# Editing a minibinder against Vibrio YdaF

The target is the putative ribosomal N-acetyltransferase YdaF from Vibrio: MIDFELTESSLLMNEVLALVPVRRSDAPVIQKLANDPLIASTSLSIQYPLPAGWAKEWIEHLDQDRQSGHGITFTIQRRHDHQVMGVVSLLDINYRFENAELAYWLGKPFRGNGYATQATRLAVNYGFSRLALHRIYAFFLTHNLNSEKVLQRLGMRYEGELRQHIKKDGVFMNSGIYGVLADEFS

The starting binder has 69 residues: ERNFFIPIFVDDDRGPRYFHLHLRVKDPSEADRPAFRALYNRLRANGIRLRMLPREVQRLLRRFLSDVD

Backbone model:
């Protein structure tokens, strides 16, 4: 049995940004933007200096997640010049429990302009409207106050601290968690 | 049952267009060939190339349709 629905939609863009599914051709720009000590210090999976070829391998992993239905990653693109500015993802998608993790980062030149809030809002709305998710949650390292502000601006609720949940460069760190339910999001 | 939720971005002379494909598949057989054909025809009508889809979906279409790109 096969059944399908194909719909045209503008849910993945607003007047400023477009969320474009990551493509193999994005590897050079992603390699450049992700090679950033701040991204490395606030990320679970990105190191600094970034190994050569990392973005190509990462995109292959993202494609495998997409094929399995476990994740989807978009580039965050500025509409007026098509500049790739960062990425936003829905990860660990669980269709049985109808939840997913939100994750994102912006390249250094693009921080401080409200792009992260706009991009994450588009991704969360996509998750609720098209993936029929019930809940979206996000982790942050507790020293990453800028990431926490983005989650608060989305209207997510603080749900607790996971003590020493993350081991990064041999150091155990606390992780906080925020969540939002479909009926709470506007 | 397998559910595929596929955002598709097409950027050609008509500018950018976004599509969302929701594909449900359970134990596909030759009886499903007309439905696979209908899917392929809808993709082509909207300028969506097969290579824009996840590789597993590409393999699924090629399994039942011999004349696809």
């Amino acid at each position: 049995m096969i059944d399908f629905e194909l719909t045209e939609s503008s849910l993945l863009m607003n007047e400023v940004l477009a969320l474009v599914p990551v493509r193999r051709s994005d590897a050079p720009v992603i390699q450049k933007l992700a090679n950033d000590p701040l991204i490395a210090s606030t990320s679970l999976s990105i190191q600094y200096p970034l190994p050569a070829g990392w973005a190509k391998e990462w995109i292959e992993h993202l494609d495998q997640d997409r094929q399995s239905g476990h994740g989807i990653t978009f580039t965050i693109q500025r509409r007026h010049d098509h500049q790739v500015m960062g990425v936003v993802s829905l990860l660990d998608i669980n269709y049985r429990f109808e939840n997913a993790e939100l994750a994102y980062w912006l390249g250094k030149p693009f921080r401080g302009n409200g792009y992260a809030t706009q991009a994450t809002r588009l991704a969360v709305n996509y998750g609720f409207s098209r993936l029929a998710l019930h809940r979206i949650y996000a982790f942050f390292l507790t020293h990453n106050l800028n990431s926490e502000k983005v989650l608060q601006r989305l209207g997510m609720r603080y749900e607790g601290e996971l003590r020493q949940h993350i081991k990064k460069d041999g150091v155990f760190m606390n992780s906080g968690i925020y969540g939002v339910l479909a009926d709470e999001f506007s | 049952e397998r559910n595929f939720f596929i955002p598709i971005f097409v950027d050609d002379d008509r500018g950018p267009r976004y599509f969302h494909l929701h594909l449900r598949v359970k134990d596909p057989s030759e009886a499903d060939r007309p439905a696979f054909r209908a899917l392929y025809n809808r993709l082509r009508a909207n300028g969506i190339r097969l290579r824009m889809l996840p590789r597993e979906v590409q393999r699924l279409l090629r399994r039942f349709l011999s004349d696809v790109d």

The site centres on the target's N-terminal stretch, Met1 to Ser9, which pairs with the binder's second strand. The binder's first helix covers target Ile2, Phe4 and Leu6, while its first strand reaches toward target Tyr95, Tyr126 and Leu131. All structures and binding outcomes here are computed predictions, not measurements.

## Arg42 to Lys

Binder Arg42, in the first helix, lies against target Phe4 and Leu6 and hydrogen-bonds to the Leu6 backbone. With Lys, the binder is predicted to hold on about as tightly as the starting design, which remains the running best. Lys keeps only the Leu6 contact, so the hydrogen bond seems dispensable.

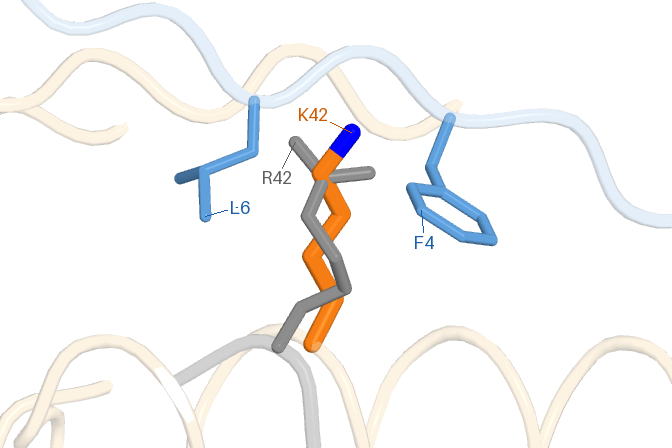
Arg42 to Lys beside target Phe4 and Leu6, with the old side chain gray, the new one orange and target residues blue. Throughout, dashed lines are the polar contacts of just the one model drawn; the text goes by what most predictions agree on, which may be fewer bonds.

## Arg17 to Tyr and Leu39 to His

Binder Arg17, on the second strand, grazes target Glu8, and Leu39, in the first helix, rests on target Phe4. Predicted affinity turns out lower, and the pair is dropped. The mutant has no reliable docked structure. A polar His may suit Phe4 poorly, but either edit could be responsible.

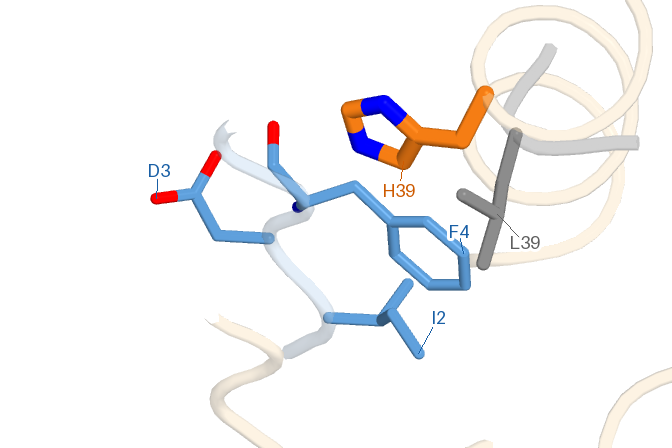
Leu39 to His near target Ile2, Asp3 and Phe4.

## Glu56 to Lys

Binder Glu56, in the second helix, only brushes target Gln67. Carrying Lys, the binder is expected to bind like the running best, so Glu stays. Lys makes fuller contact with Gln67, but this neutral neighbour apparently tolerates either charge.

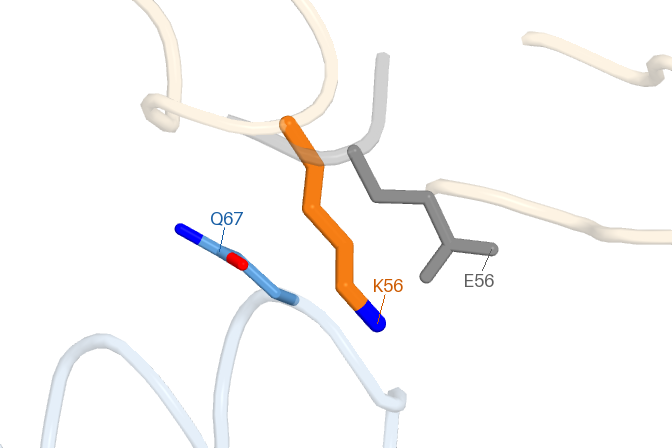
Glu56 to Lys beside target Gln67.

## Phe36 to Ile

Binder Phe36, in the first helix, covers target Ile2. Modelled binding holds steady, and the edit is not kept. Ile still meets Ile2, as binder Val25 and Pro28 now do in place of Leu23. Hydrophobic cover seems to be enough here, with or without a ring.

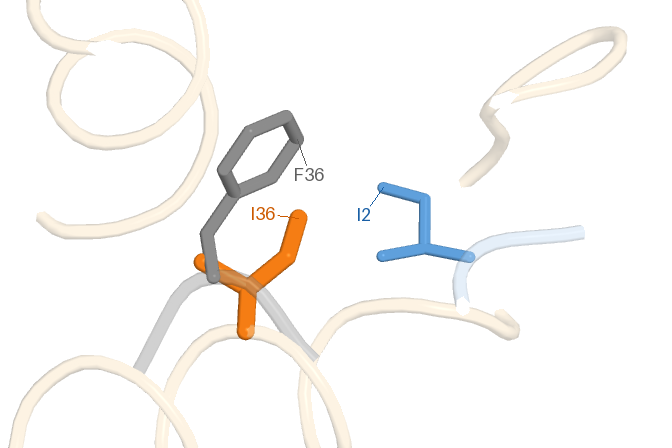
Phe36 to Ile beside target Ile2.

## Leu21 to Asn and Val25 to His

Both sit on the binder's second strand, Leu21 against target Phe4 and Leu6, and Val25 just within reach of target Met1. The mutant is predicted to hold on more loosely than the running best and is discarded. Its placement is too uncertain to read contacts from. An amide between two greasy side chains is a plausible cost, though His25 may contribute.

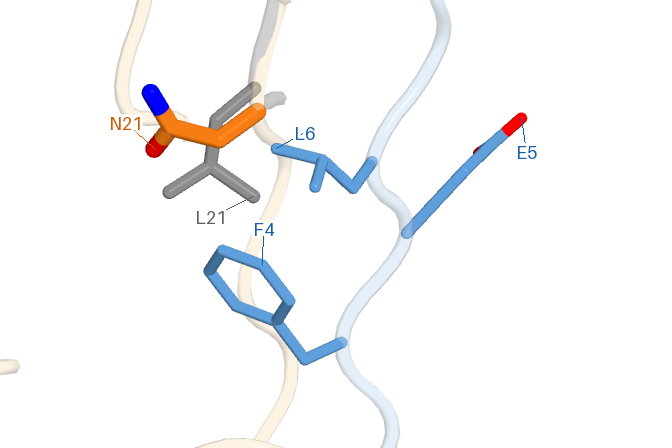
Leu21 to Asn near target Phe4, Glu5 and Leu6.

## Tyr18 to Phe and His22 to Lys

On the binder's second strand, Tyr18 pairs backbones with target Ser9 and touches target Met13, while His22 pairs with target Glu5. Computed affinity comes out much higher, making this the new running best.

Both backbone pairings survive. Phe18 adds target Leu12 and Val20 to its contacts, and binder Arg24 picks up target Met1. Losing the hydroxyl may let the ring settle into this hydrophobic patch. Lys22 might also suit the acidic Glu5, although no salt bridge appears. Neither edit is tested alone, so the credit can't be divided.

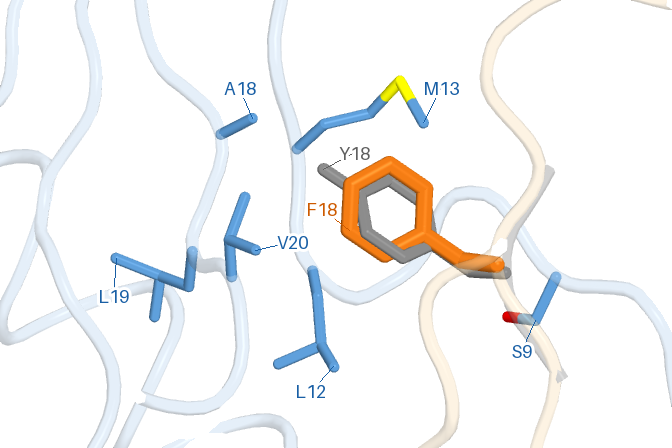
Tyr18 to Phe among target Ser9, Leu12, Met13, Ala18, Leu19 and Val20.

## Phe5 to Asn

Binder Phe5, on the first strand, leans on target Tyr95 and Leu131. With Asn, the binder is predicted to bind far better than the running best, and the edit is carried forward.

Asn hydrogen-bonds to Tyr95 and still touches Leu131. Elsewhere, binder Phe19 gains target Thr7, and binder Arg55 forms a salt bridge with target Asp63. A small polar side chain probably suits this spot because it can bond to the tyrosine without crowding it.

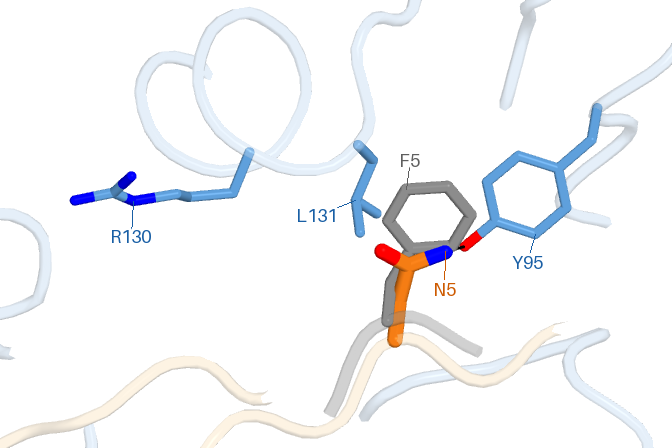
Phe5 to Asn near target Tyr95, Arg130 and Leu131.

## Pro54 to Lys

Binder Pro54, in the loop before the second helix, skims target Arg66 and Gln67. Predicted binding deteriorates sharply, so Pro stays. Lys finds no lasting partner, binder Asn5 loses target Leu131, and binder Pro7 loses target Pro21 and Ile72, although binder Asp11 gains a salt bridge to target Arg23. Proline's rigidity may position the loop, and a positive charge near Arg66 may be unwelcome.

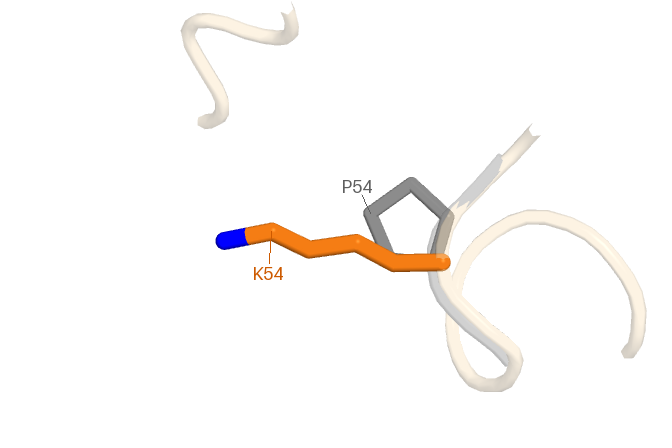
Pro54 to Lys, with the old binder laid onto the new pose and no target residue close enough to draw.

## Leu21 to Phe

Binder Leu21 spans target Phe4 and Leu6 from the paired strand. With Phe, the modelled grip is much looser, and the edit is rejected. The ring touches only Leu6. Binder Ala38 also loses Phe4, and the bonds from binder His20 to target Tyr126 and binder Arg55 to target Asp63 disappear. Taken with the Asn mutant, this suggests that size and shape matter alongside hydrophobicity.

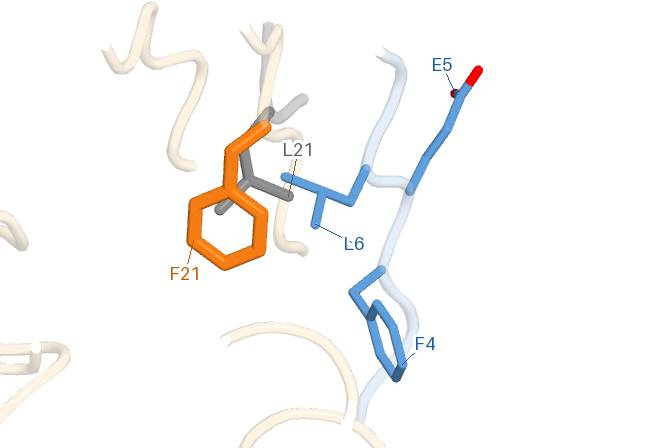
Leu21 to Phe near target Phe4, Glu5 and Leu6.

## Asn5 to Pro and Arg55 to Pro

Binder Asn5 bonds to target Tyr95 and touches Leu131. Binder Arg55, in the second helix, bridges to target Asp63 and makes a backbone hydrogen bond with Gln67. Predicted affinity is lower, and neither edit is kept. Pro5 merely touches Tyr95, Pro55 hardly reaches Gln67, and binder Pro7 leaves target Pro21, Phe74 and Tyr126. Proline cannot donate hydrogen bonds, which could hurt at either position.

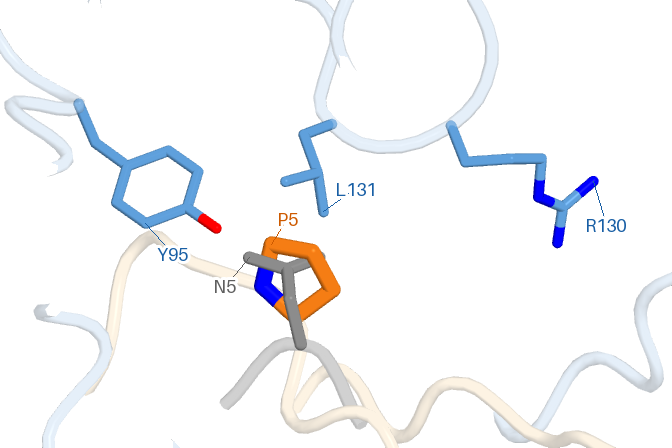
Asn5 to Pro near target Tyr95, Arg130 and Leu131.

## Ile8 to Met and His20 to Leu

Binder Ile8, on the first strand, grazes target Leu6. His20, on the second, pairs with target Thr7, hydrogen-bonds to Tyr126 and lies against Tyr126 and Arg130. This mutant is expected to bind far worse than the running best and is set aside. Met8 is as marginal as Ile was. Leu20 keeps Thr7 and Arg130 but loses Tyr126, and binder Arg55 loses its polar bonds. The missing imidazole is the likelier cause, though it isn't isolated.

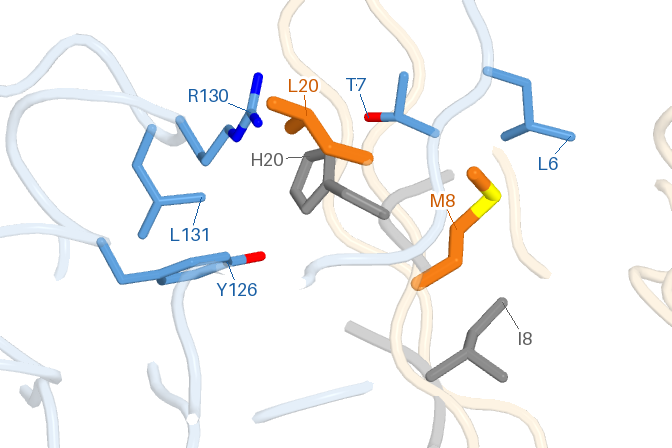
His20 to Leu and Ile8 to Met near target Leu6, Thr7, Tyr126, Arg130 and Leu131.

## Asp32 to Tyr and Ile48 to Val

Binder Asp32, in the first helix, bonds to the target Met1 backbone and touches Met1 and Ile2. Binder Ile48, in a loop, rests on target Leu6. Computed binding falls steeply, so both are dropped. Tyr32 keeps the same contacts, while the shorter Val48 no longer holds Leu6. Binder Leu43 now touches Leu6, however, so the contacts don't fully explain a loss this large.

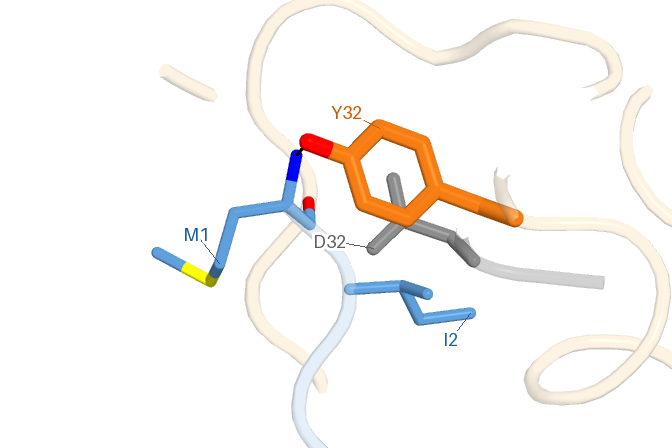
Asp32 to Tyr beside target Met1 and Ile2.

## Asn5 to Phe and His20 to Phe

Binder Asn5 and His20 hydrogen-bond to target Tyr95 and Tyr126, respectively. With two Phe residues, the binder is predicted to hold on far more loosely, and the running best stands. Phe5 touches only Leu131. Phe20 adds target Ser9, Leu11 and Leu12, but both tyrosine bonds are gone, and the wider contact apparently doesn't compensate. Undoing the earlier Asn5 edit could itself explain much of the drop.

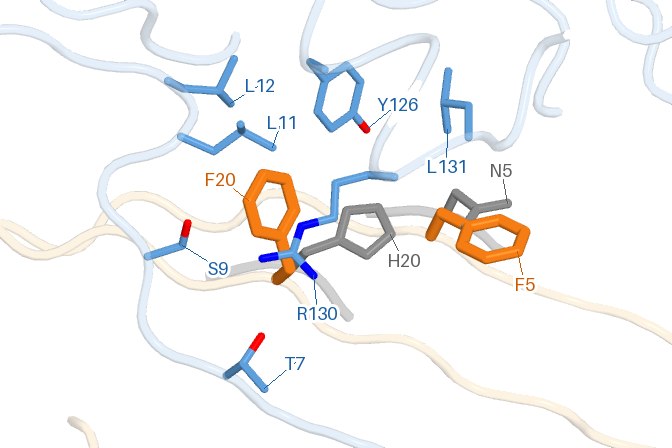
His20 to Phe and Asn5 to Phe near target Thr7, Ser9, Leu11, Leu12, Tyr126, Arg130 and Leu131.

## Asn5 to Leu and Lys26 to Trp

Binder Asn5 sits against target Tyr95 and Leu131, and Lys26, on the second strand, pairs backbones with target Met1. Modelled affinity turns out much lower, and the pair is discarded. Trp26 preserves the pairing. Leu5 touches both of Asn's partners but bonds to Tyr95 only through backbone, and binder Pro7 loses target Pro21, Phe74 and Tyr126. Since Leu is close to Asn in size, the amide probably matters, though Trp26 can't be cleared.

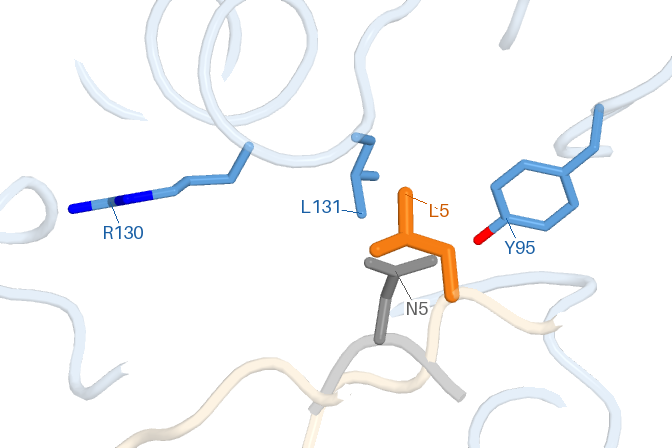
Asn5 to Leu near target Tyr95, Arg130 and Leu131.

## His20 to Pro

Binder His20 links to both the target Thr7 backbone and Tyr126. Carrying Pro, the binder is predicted to bind far worse, so His stays. Pro touches target Ser9 and Arg130 but makes neither hydrogen bond. Lacking a backbone NH, it probably interrupts the strand pairing, and like Leu and Phe it cannot replace the imidazole's bond.

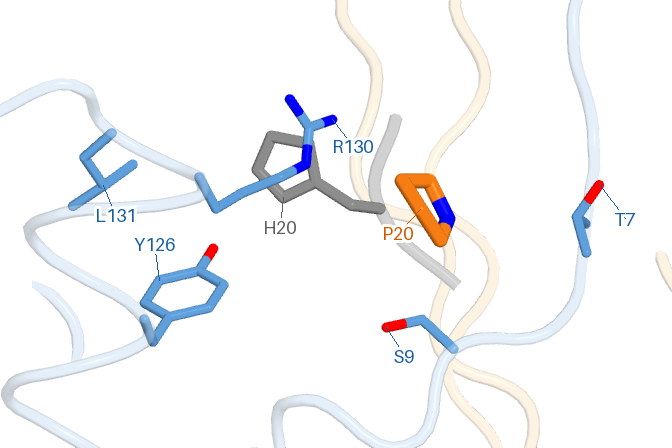
His20 to Pro near target Thr7, Ser9, Tyr126, Arg130 and Leu131.

## What this target wants from a binder

The best design overall carries Phe5 to Asn, Tyr18 to Phe and His22 to Lys: ERNFNIPIFVDDDRGPRFFHLKLRVKDPSEADRPAFRALYNRLRANGIRLRMLPREVQRLLRRFLSDVD

It is predicted to bind far better than the starting design, with a confidently modelled interface.

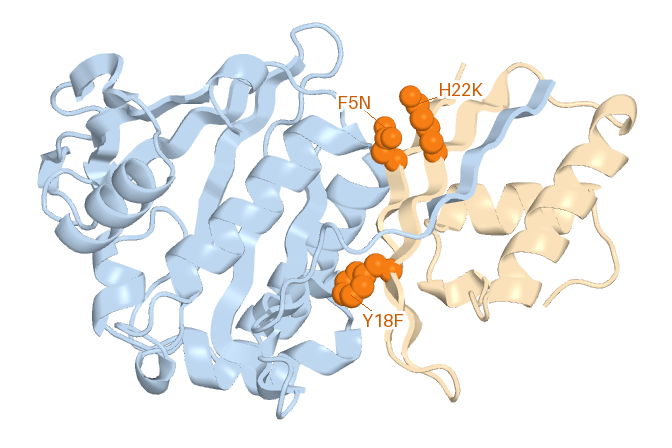
The final complex, with the target pale blue, the binder pale orange and side chains that differ from the start as orange spheres.

The predictions favor an unbroken binder strand, positions 18 to 26, paired with the target's N-terminus. Around it they favor hydrophobic cover: Leu21, Leu39 and Ile48 over target Phe4 and Leu6, and Phe or Ile at 36 over target Ile2. Phe18 against target Leu12 and Met13 is favored together with Lys22.

At target Tyr95 and Tyr126, the predictions prefer hydrogen-bonding side chains, binder Asn5 and His20. They also favor keeping binder Pro54, and Arg55 within reach of target Asp63. Binder positions 42 and 56 tolerate Lys with no predicted gain.

The edits to avoid are hydrophobic replacements at 5 or 20, proline in the paired strand, and a bulkier or polar residue at 21. Several of these lessons rest on paired edits and are correspondingly less certain.